Mutations in a minibinder against a RelE/ParE family toxin

A lone cysteine marked one edge of the binding site on the target, a type II toxin-antitoxin system RelE/ParE family toxin from Betaproteobacteria. The binder was a helical protein of 64 residues. All structures were modelled, and every outcome was a prediction drawn from them rather than a measurement.

Target sequence: MLHVFIQPEAAQGLEAAVDYYAQAASPALAERFLIEFETTCANLAERPGIGSLRFAHLLEGAELRTWSLTRFPFRLFYFVEGDTLNILGVEHERRNIAPVPFRSSKKPD

Starting binder: MSKELLEELRKRFPEEYDEVFANVKSIEDLERKAADYKEKNGGSLESIIFIAKLIIFLEEFKKQ

The starting binder met the target mainly through its fourth helix. Binder L45, I48 and I49 covered target V4, I6, L34, F37, E38 and C41, while binder I51, A52, K53, I55 and I56 lay against the target helices bearing V18 and L34. Binder E59, E60 and K63 reached the region from target A22 to P27. Salt bridges joined binder R12 to target E38 and binder K38 to target E15. Each round began from the best design so far, and mutations were carried forward only when they improved on it.

1. L5→I + E59→D + K63→E left the binder likely on par with the starting design. Binder K63 had packed against target Q23 and hydrogen-bonded to the backbone of A22 and Q23, whereas glutamate found no stable partner. Binder residue 59 shifted from target A22 to Q23, still near the like charge of D19. Binder I55 lost target V18, and residue 5, in the first helix, still only grazed target E31.

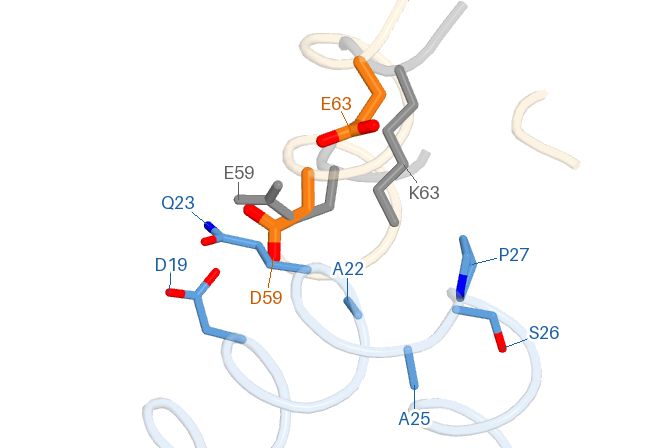
Binder E59→D and K63→E near target D19, A22, Q23 and P27, with old side chains gray, new ones orange and target residues blue. Dashes in these pictures mark polar contacts in a single prediction; the discussion ignores those that don't recur across predictions.

2. With I48→A, the binder was predicted to bind far less strongly. The isoleucine, early in the fourth helix, had rested against I6 on the target strand, and the variant could not be placed reliably. Losing nonpolar bulk may have loosened that contact in this particular sequence, although there was no dependable model to confirm it.

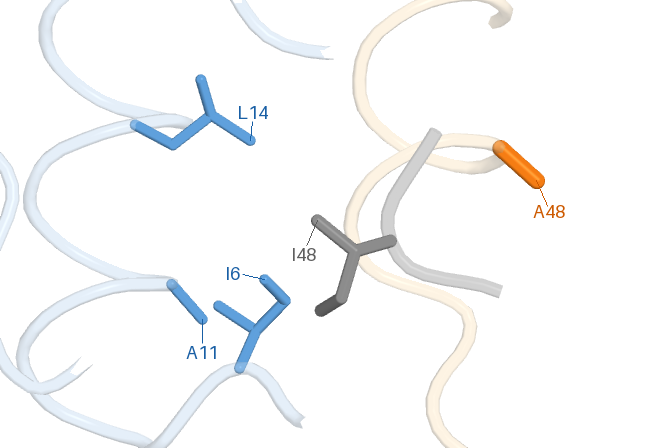
Binder I48→A laid onto the earlier pose, beside target I6, A11 and L14.

3. In the computational screen, I56→Q was predicted to weaken binding. Binder I56, midway along the fourth helix, had nestled among target V18, P27, A30 and E31, and glutamine replaced that packing with a hydrogen bond to the P27 backbone. Binder I55 lost target V18 and D19, and binder I49 lost target L34, although binder L45 gained target E38. The polar contact probably did not repay the loss of a close fit.

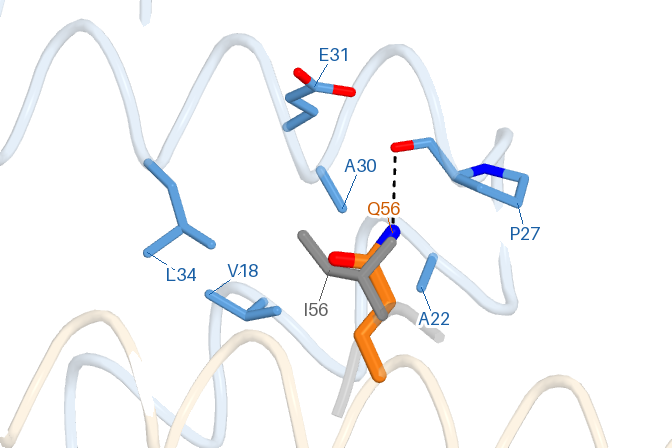
Binder I56→Q among target V18, A22, P27, A30, E31 and L34.

4. R12→K + S44→N + A52→D gave what was predicted to be a far poorer binder. No reliable pose emerged. Previously, binder R12 in the first helix had paired with target E38, loop residue S44 had brushed target V4 and F5, and binder A52 had faced target V18 and L34. Burying a carboxylate against those nonpolar residues was a plausible cause, but the mutations were not separated.

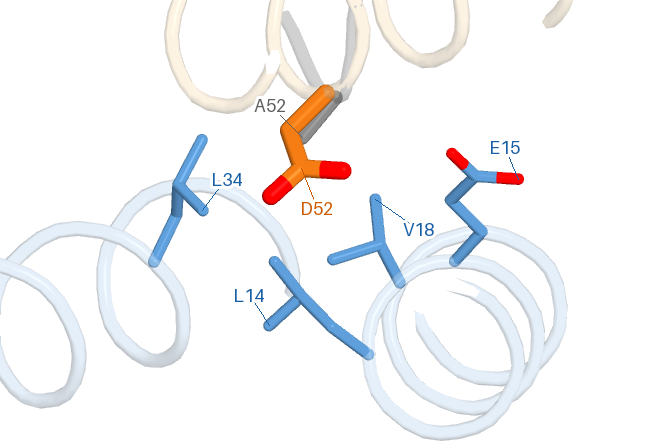
Binder A52→D laid onto the earlier pose, facing target L14, E15, V18 and L34.

5. Carrying G43→V, the binder was expected to hold the target far more weakly. Binder G43, in the loop before the fourth helix, had formed a backbone-to-backbone hydrogen bond with target I6, and the variant's placement was uncertain. Glycine allows backbone angles that valine disfavors, so the loop may have lost the shape or clearance needed to meet the strand.

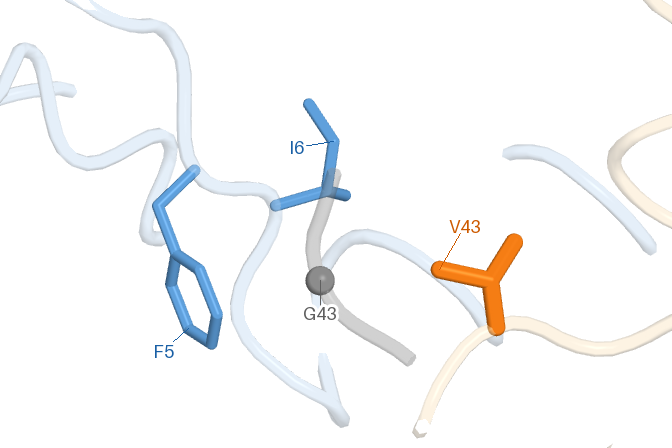
Binder G43→V laid onto the earlier pose, next to target F5 and I6.

6. K63→L was predicted to strengthen binding and was carried forward. At the end of the fourth helix, leucine gave up the hydrogen bonds to target A22 and Q23 and settled against P27, while binder E59 gained target Q23. Covering the nonpolar proline ring may have supplied the benefit. Elsewhere, binder E8 no longer sat near the like charge of target E31, and binder R12 lost its salt bridge.

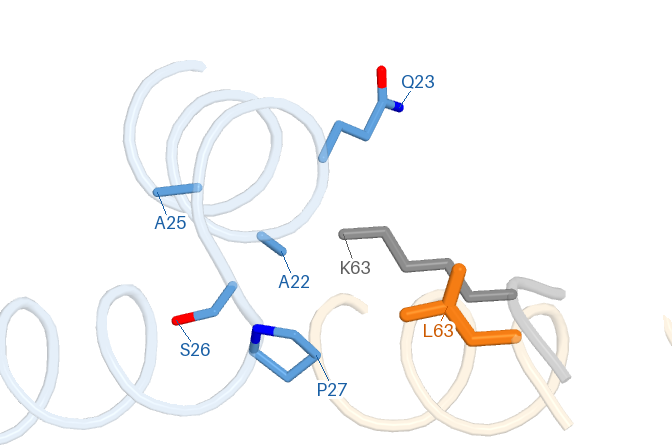
Binder K63→L near target A22, Q23, A25, S26 and P27.

7. L45→F likely made a poorer binder than the best design so far. At the start of the fourth helix, phenylalanine kept the leucine's contacts with target V4 and C41 and added I6 and E38. Binder M1 reached target P27, and both the R12 salt bridge and the unfavorable E8 pairing returned. Binder I49, however, lost target L34, suggesting that the ring won its contacts at the expense of neighboring packing.

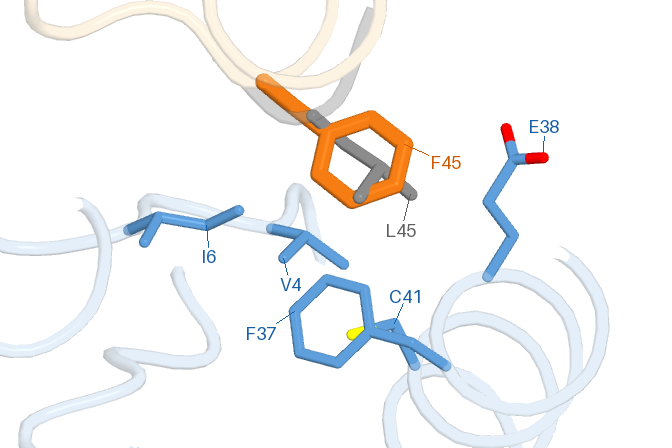
Binder L45→F against target V4, I6, F37, E38 and C41.

8. With S44→G, the binder was predicted to bind less strongly. Either residue at this loop position only skimmed target V4 and F5, so the contacts did not explain the result. Another glycine after binder G42 and G43 may have made the loop too flexible.

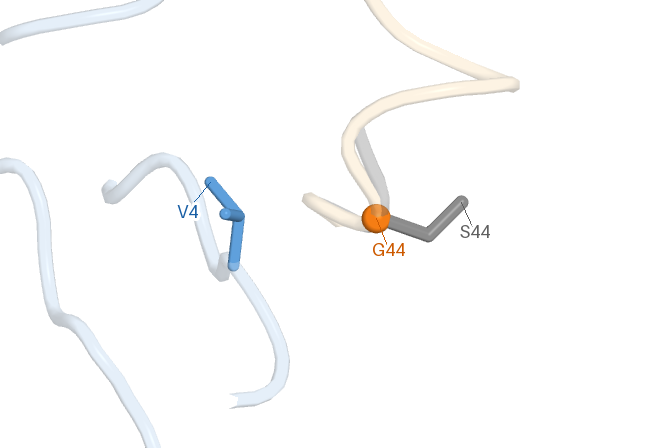
Binder S44→G beside target V4.

9. In the screen, I56→Y was predicted to weaken binding greatly. Tyrosine kept target P27 and reached A22, but lost V18, A30 and E31. Binder I55 again came away from target V18 and D19, binder E59 lost target A22, and the charge pairings of binder E8 and R12 reappeared. The ring seemed too large for the space that isoleucine had filled.

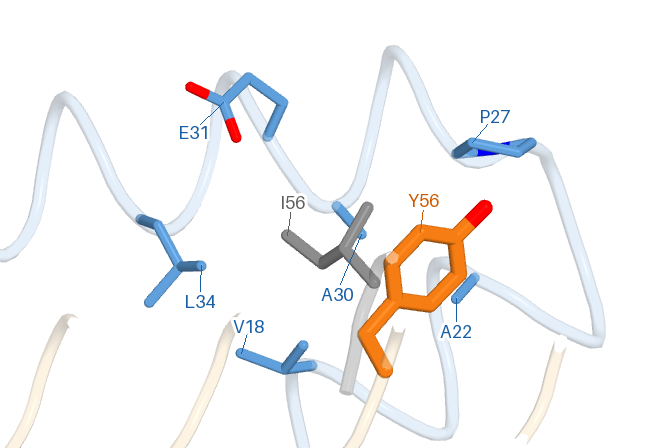
Binder I56→Y among target V18, A22, P27, A30, E31 and L34.

10. S44→I left the binder likely on par with the best design so far and was not kept. Isoleucine made only a glancing contact with target F5, while neighboring binder L45 gained target I6. This tolerance of a bulky residue, set against the result for glycine, suggested that position 44 influenced the loop more than it gripped the target.

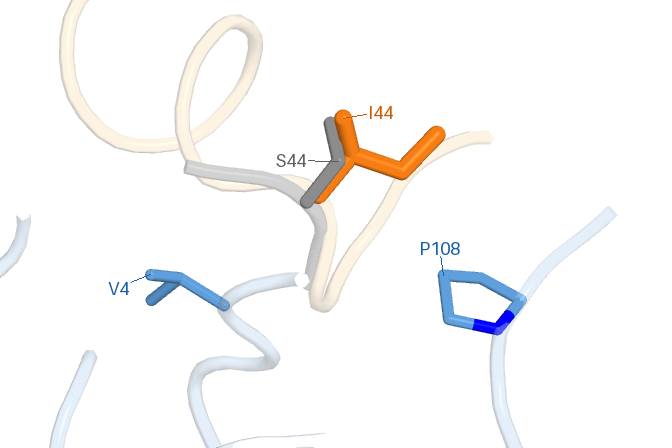
Binder S44→I with target V4 and P108.

11. After I56→L, the binder was expected to bind far less strongly. Leucine retained target V18, A30 and E31 but lost P27, and binder I55 once more lost target V18 and D19. Because leucine matches isoleucine in size and differs in where it branches, the position appeared to demand a particular shape as well as hydrophobicity.

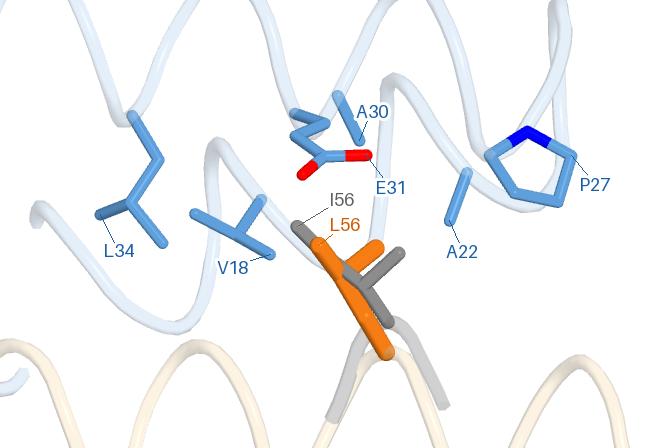
Binder I56→L among target V18, A22, P27, A30, E31 and L34.

12. I49→V + A52→V + I55→L, all in the fourth helix, gave a binder predicted to be poorer. Binder residue 52, which had touched only target L34 in the best design so far, added L14 and V18. However, binder V49 fell short of target F37, and binder L55 kept target E15 while losing V18 and D19. The losses may have outweighed the gain, though no single mutation could be blamed.

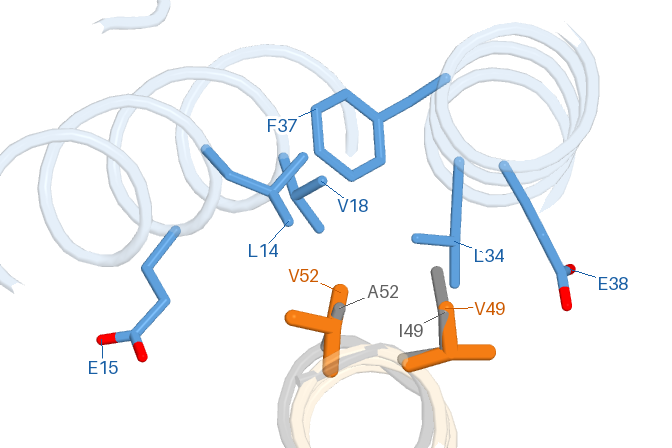
Binder A52→V and I49→V facing target L14, E15, V18, L34, F37 and E38.

13. A52→L was predicted to weaken binding. Leucine extended beyond target L34 to L14, E15 and V18, while binder I55 lost target D19. A larger side chain at this central position probably held the helices apart, even though it touched more of the target.

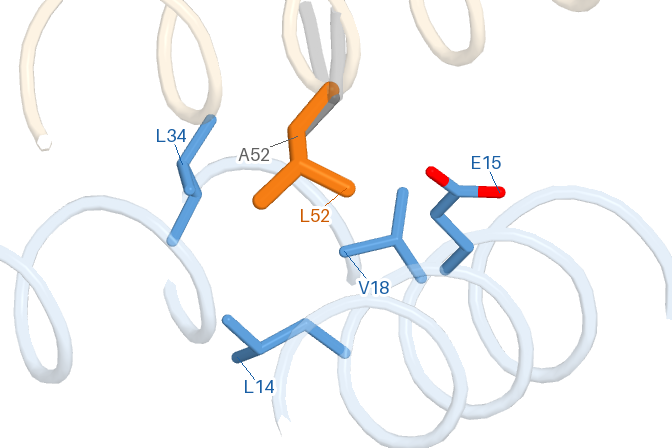
Binder A52→L facing target L14, E15, V18 and L34.

14. With E59→T, the binder was expected to bind about as strongly, and glutamate stayed. Late in the fourth helix, threonine preserved the packing against target A22 and Q23 and removed the negative charge near D19. That repulsion was presumably mild, perhaps because water screened it at the rim of the interface.

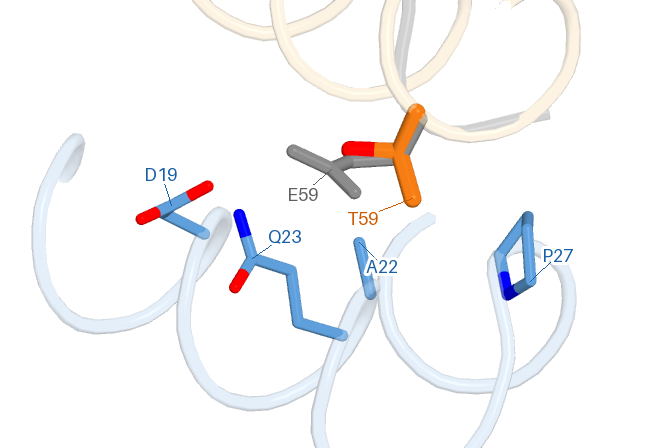
Binder E59→T near target D19, A22, Q23 and P27.

15. In the screen, E60→Y was predicted to weaken binding. Both glutamate and tyrosine lay against target P27 from near the end of the fourth helix. The unchanged contacts offered no explanation for the decline.

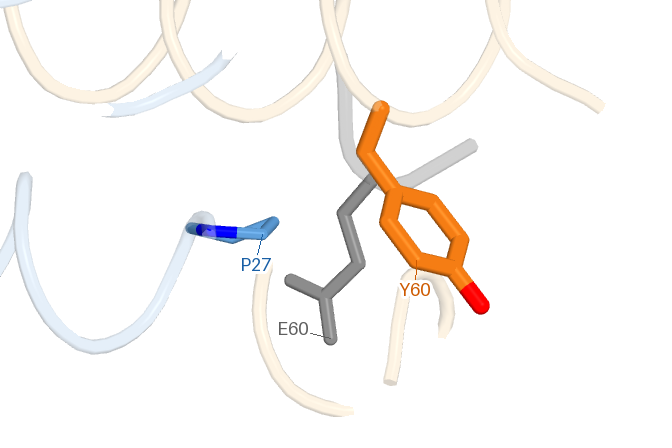
Binder E60→Y beside target P27.

16. I48→A + K53→M + E60→A gave a binder predicted to be better, and all three were carried forward. Binder K53 had only brushed target E31 and L34, whereas methionine packed against L34, a suitable partner for its flexible nonpolar chain. Binder A48 still met target I6, and binder A60 still met target P27. Binder M1 gained target A28, binder I56 lost target E31, and the charge pairings of binder E8 and R12 returned. The credit could not be divided, but I48→A had been very damaging alone in round 2, so its effect appeared to depend on the surrounding sequence.

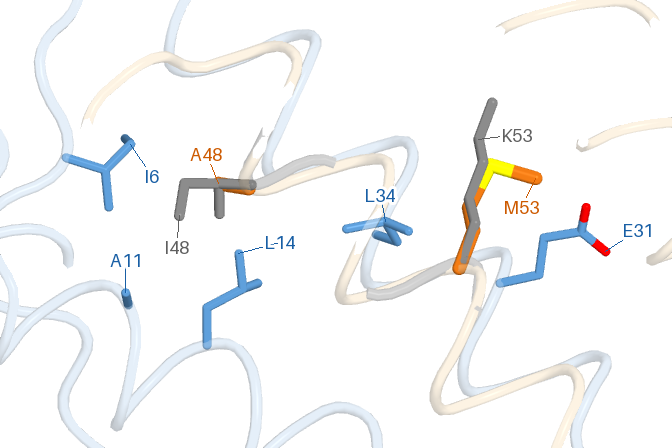
Binder I48→A and K53→M with target I6, A11, L14, E31 and L34.

17. With G42→V + S47→A + L63→R, the binder was predicted to bind more strongly, and the mutations were kept. Loop residue 42, previously without a stable partner, now lay against target P8. Binder R63 exchanged the contact with target P27 for hydrogen bonds to the backbone of A22 and Q23, like those of the original lysine. Binder residue 47, in the fourth helix, stayed clear of the target, and binder L45 gained target F37. Either end of the interface could have supplied the improvement.

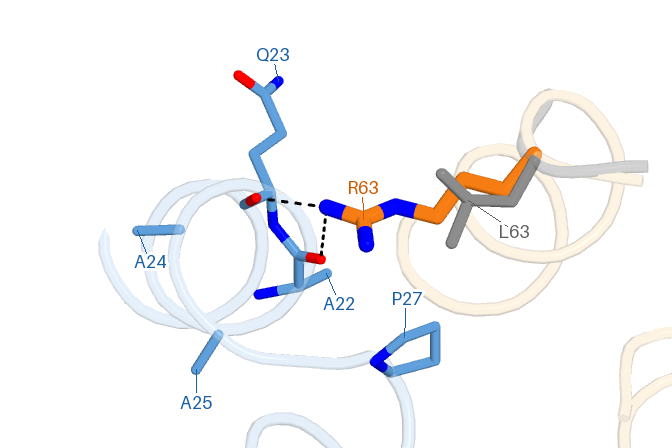
Binder L63→R near target A22, Q23, A24, A25 and P27.

The design from round 17 was the best overall. It carried G42→V + S47→A + I48→A + K53→M + E60→A + K63→R relative to the start and was predicted to bind far better, through a confidently modelled interface.

Final binder: MSKELLEELRKRFPEEYDEVFANVKSIEDLERKAADYKEKNVGSLEAAIFIAMLIIFLEAFKRQ

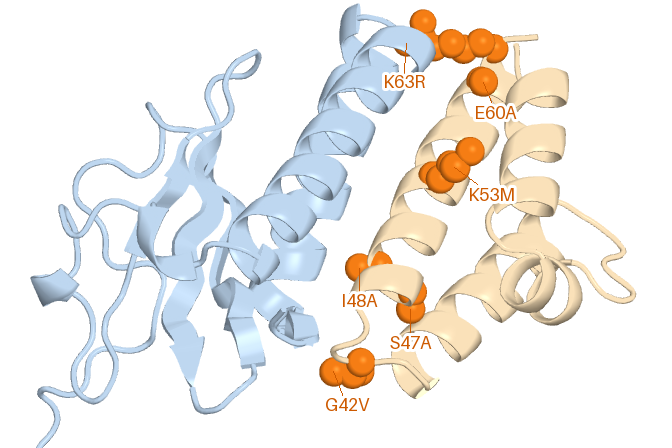
The final complex, with the target pale blue, the binder pale orange and side chains that differ from the start shown as orange spheres.

The predictions favored a binder helix whose nonpolar face fitted closely over target V18, L34 and F37. Binder L45, I49, A52, I55 and I56 formed the heart of that face. Position 56 did best as isoleucine, and every replacement tried also cost binder I55 its contacts with target V18 and D19. Alanine was preferred to leucine at 52, and leucine to phenylalanine at 45. Methionine at 53 and alanines at 48 and 60 were supported only as a set.

At the target strand, the predictions favored binder G43 for its backbone hydrogen bond to target I6, and a valine at 42 against target P8 belonged to an improving combination. At the other end, binder position 63 accommodated either leucine against target P27 or, within that same combination, arginine bonded to the backbone of target A22 and Q23. Binder R12 and K38 supplied flanking salt bridges whose value was not isolated, while position 59 was tolerant. The changes to avoid, by these predictions, were valine at binder position 43, glycine at 44, aromatic rings at 45, 56 or 60, and bulk or possibly charge at 52. Larger side chains that touched more of the target were disfavored where their neighbors lost packing.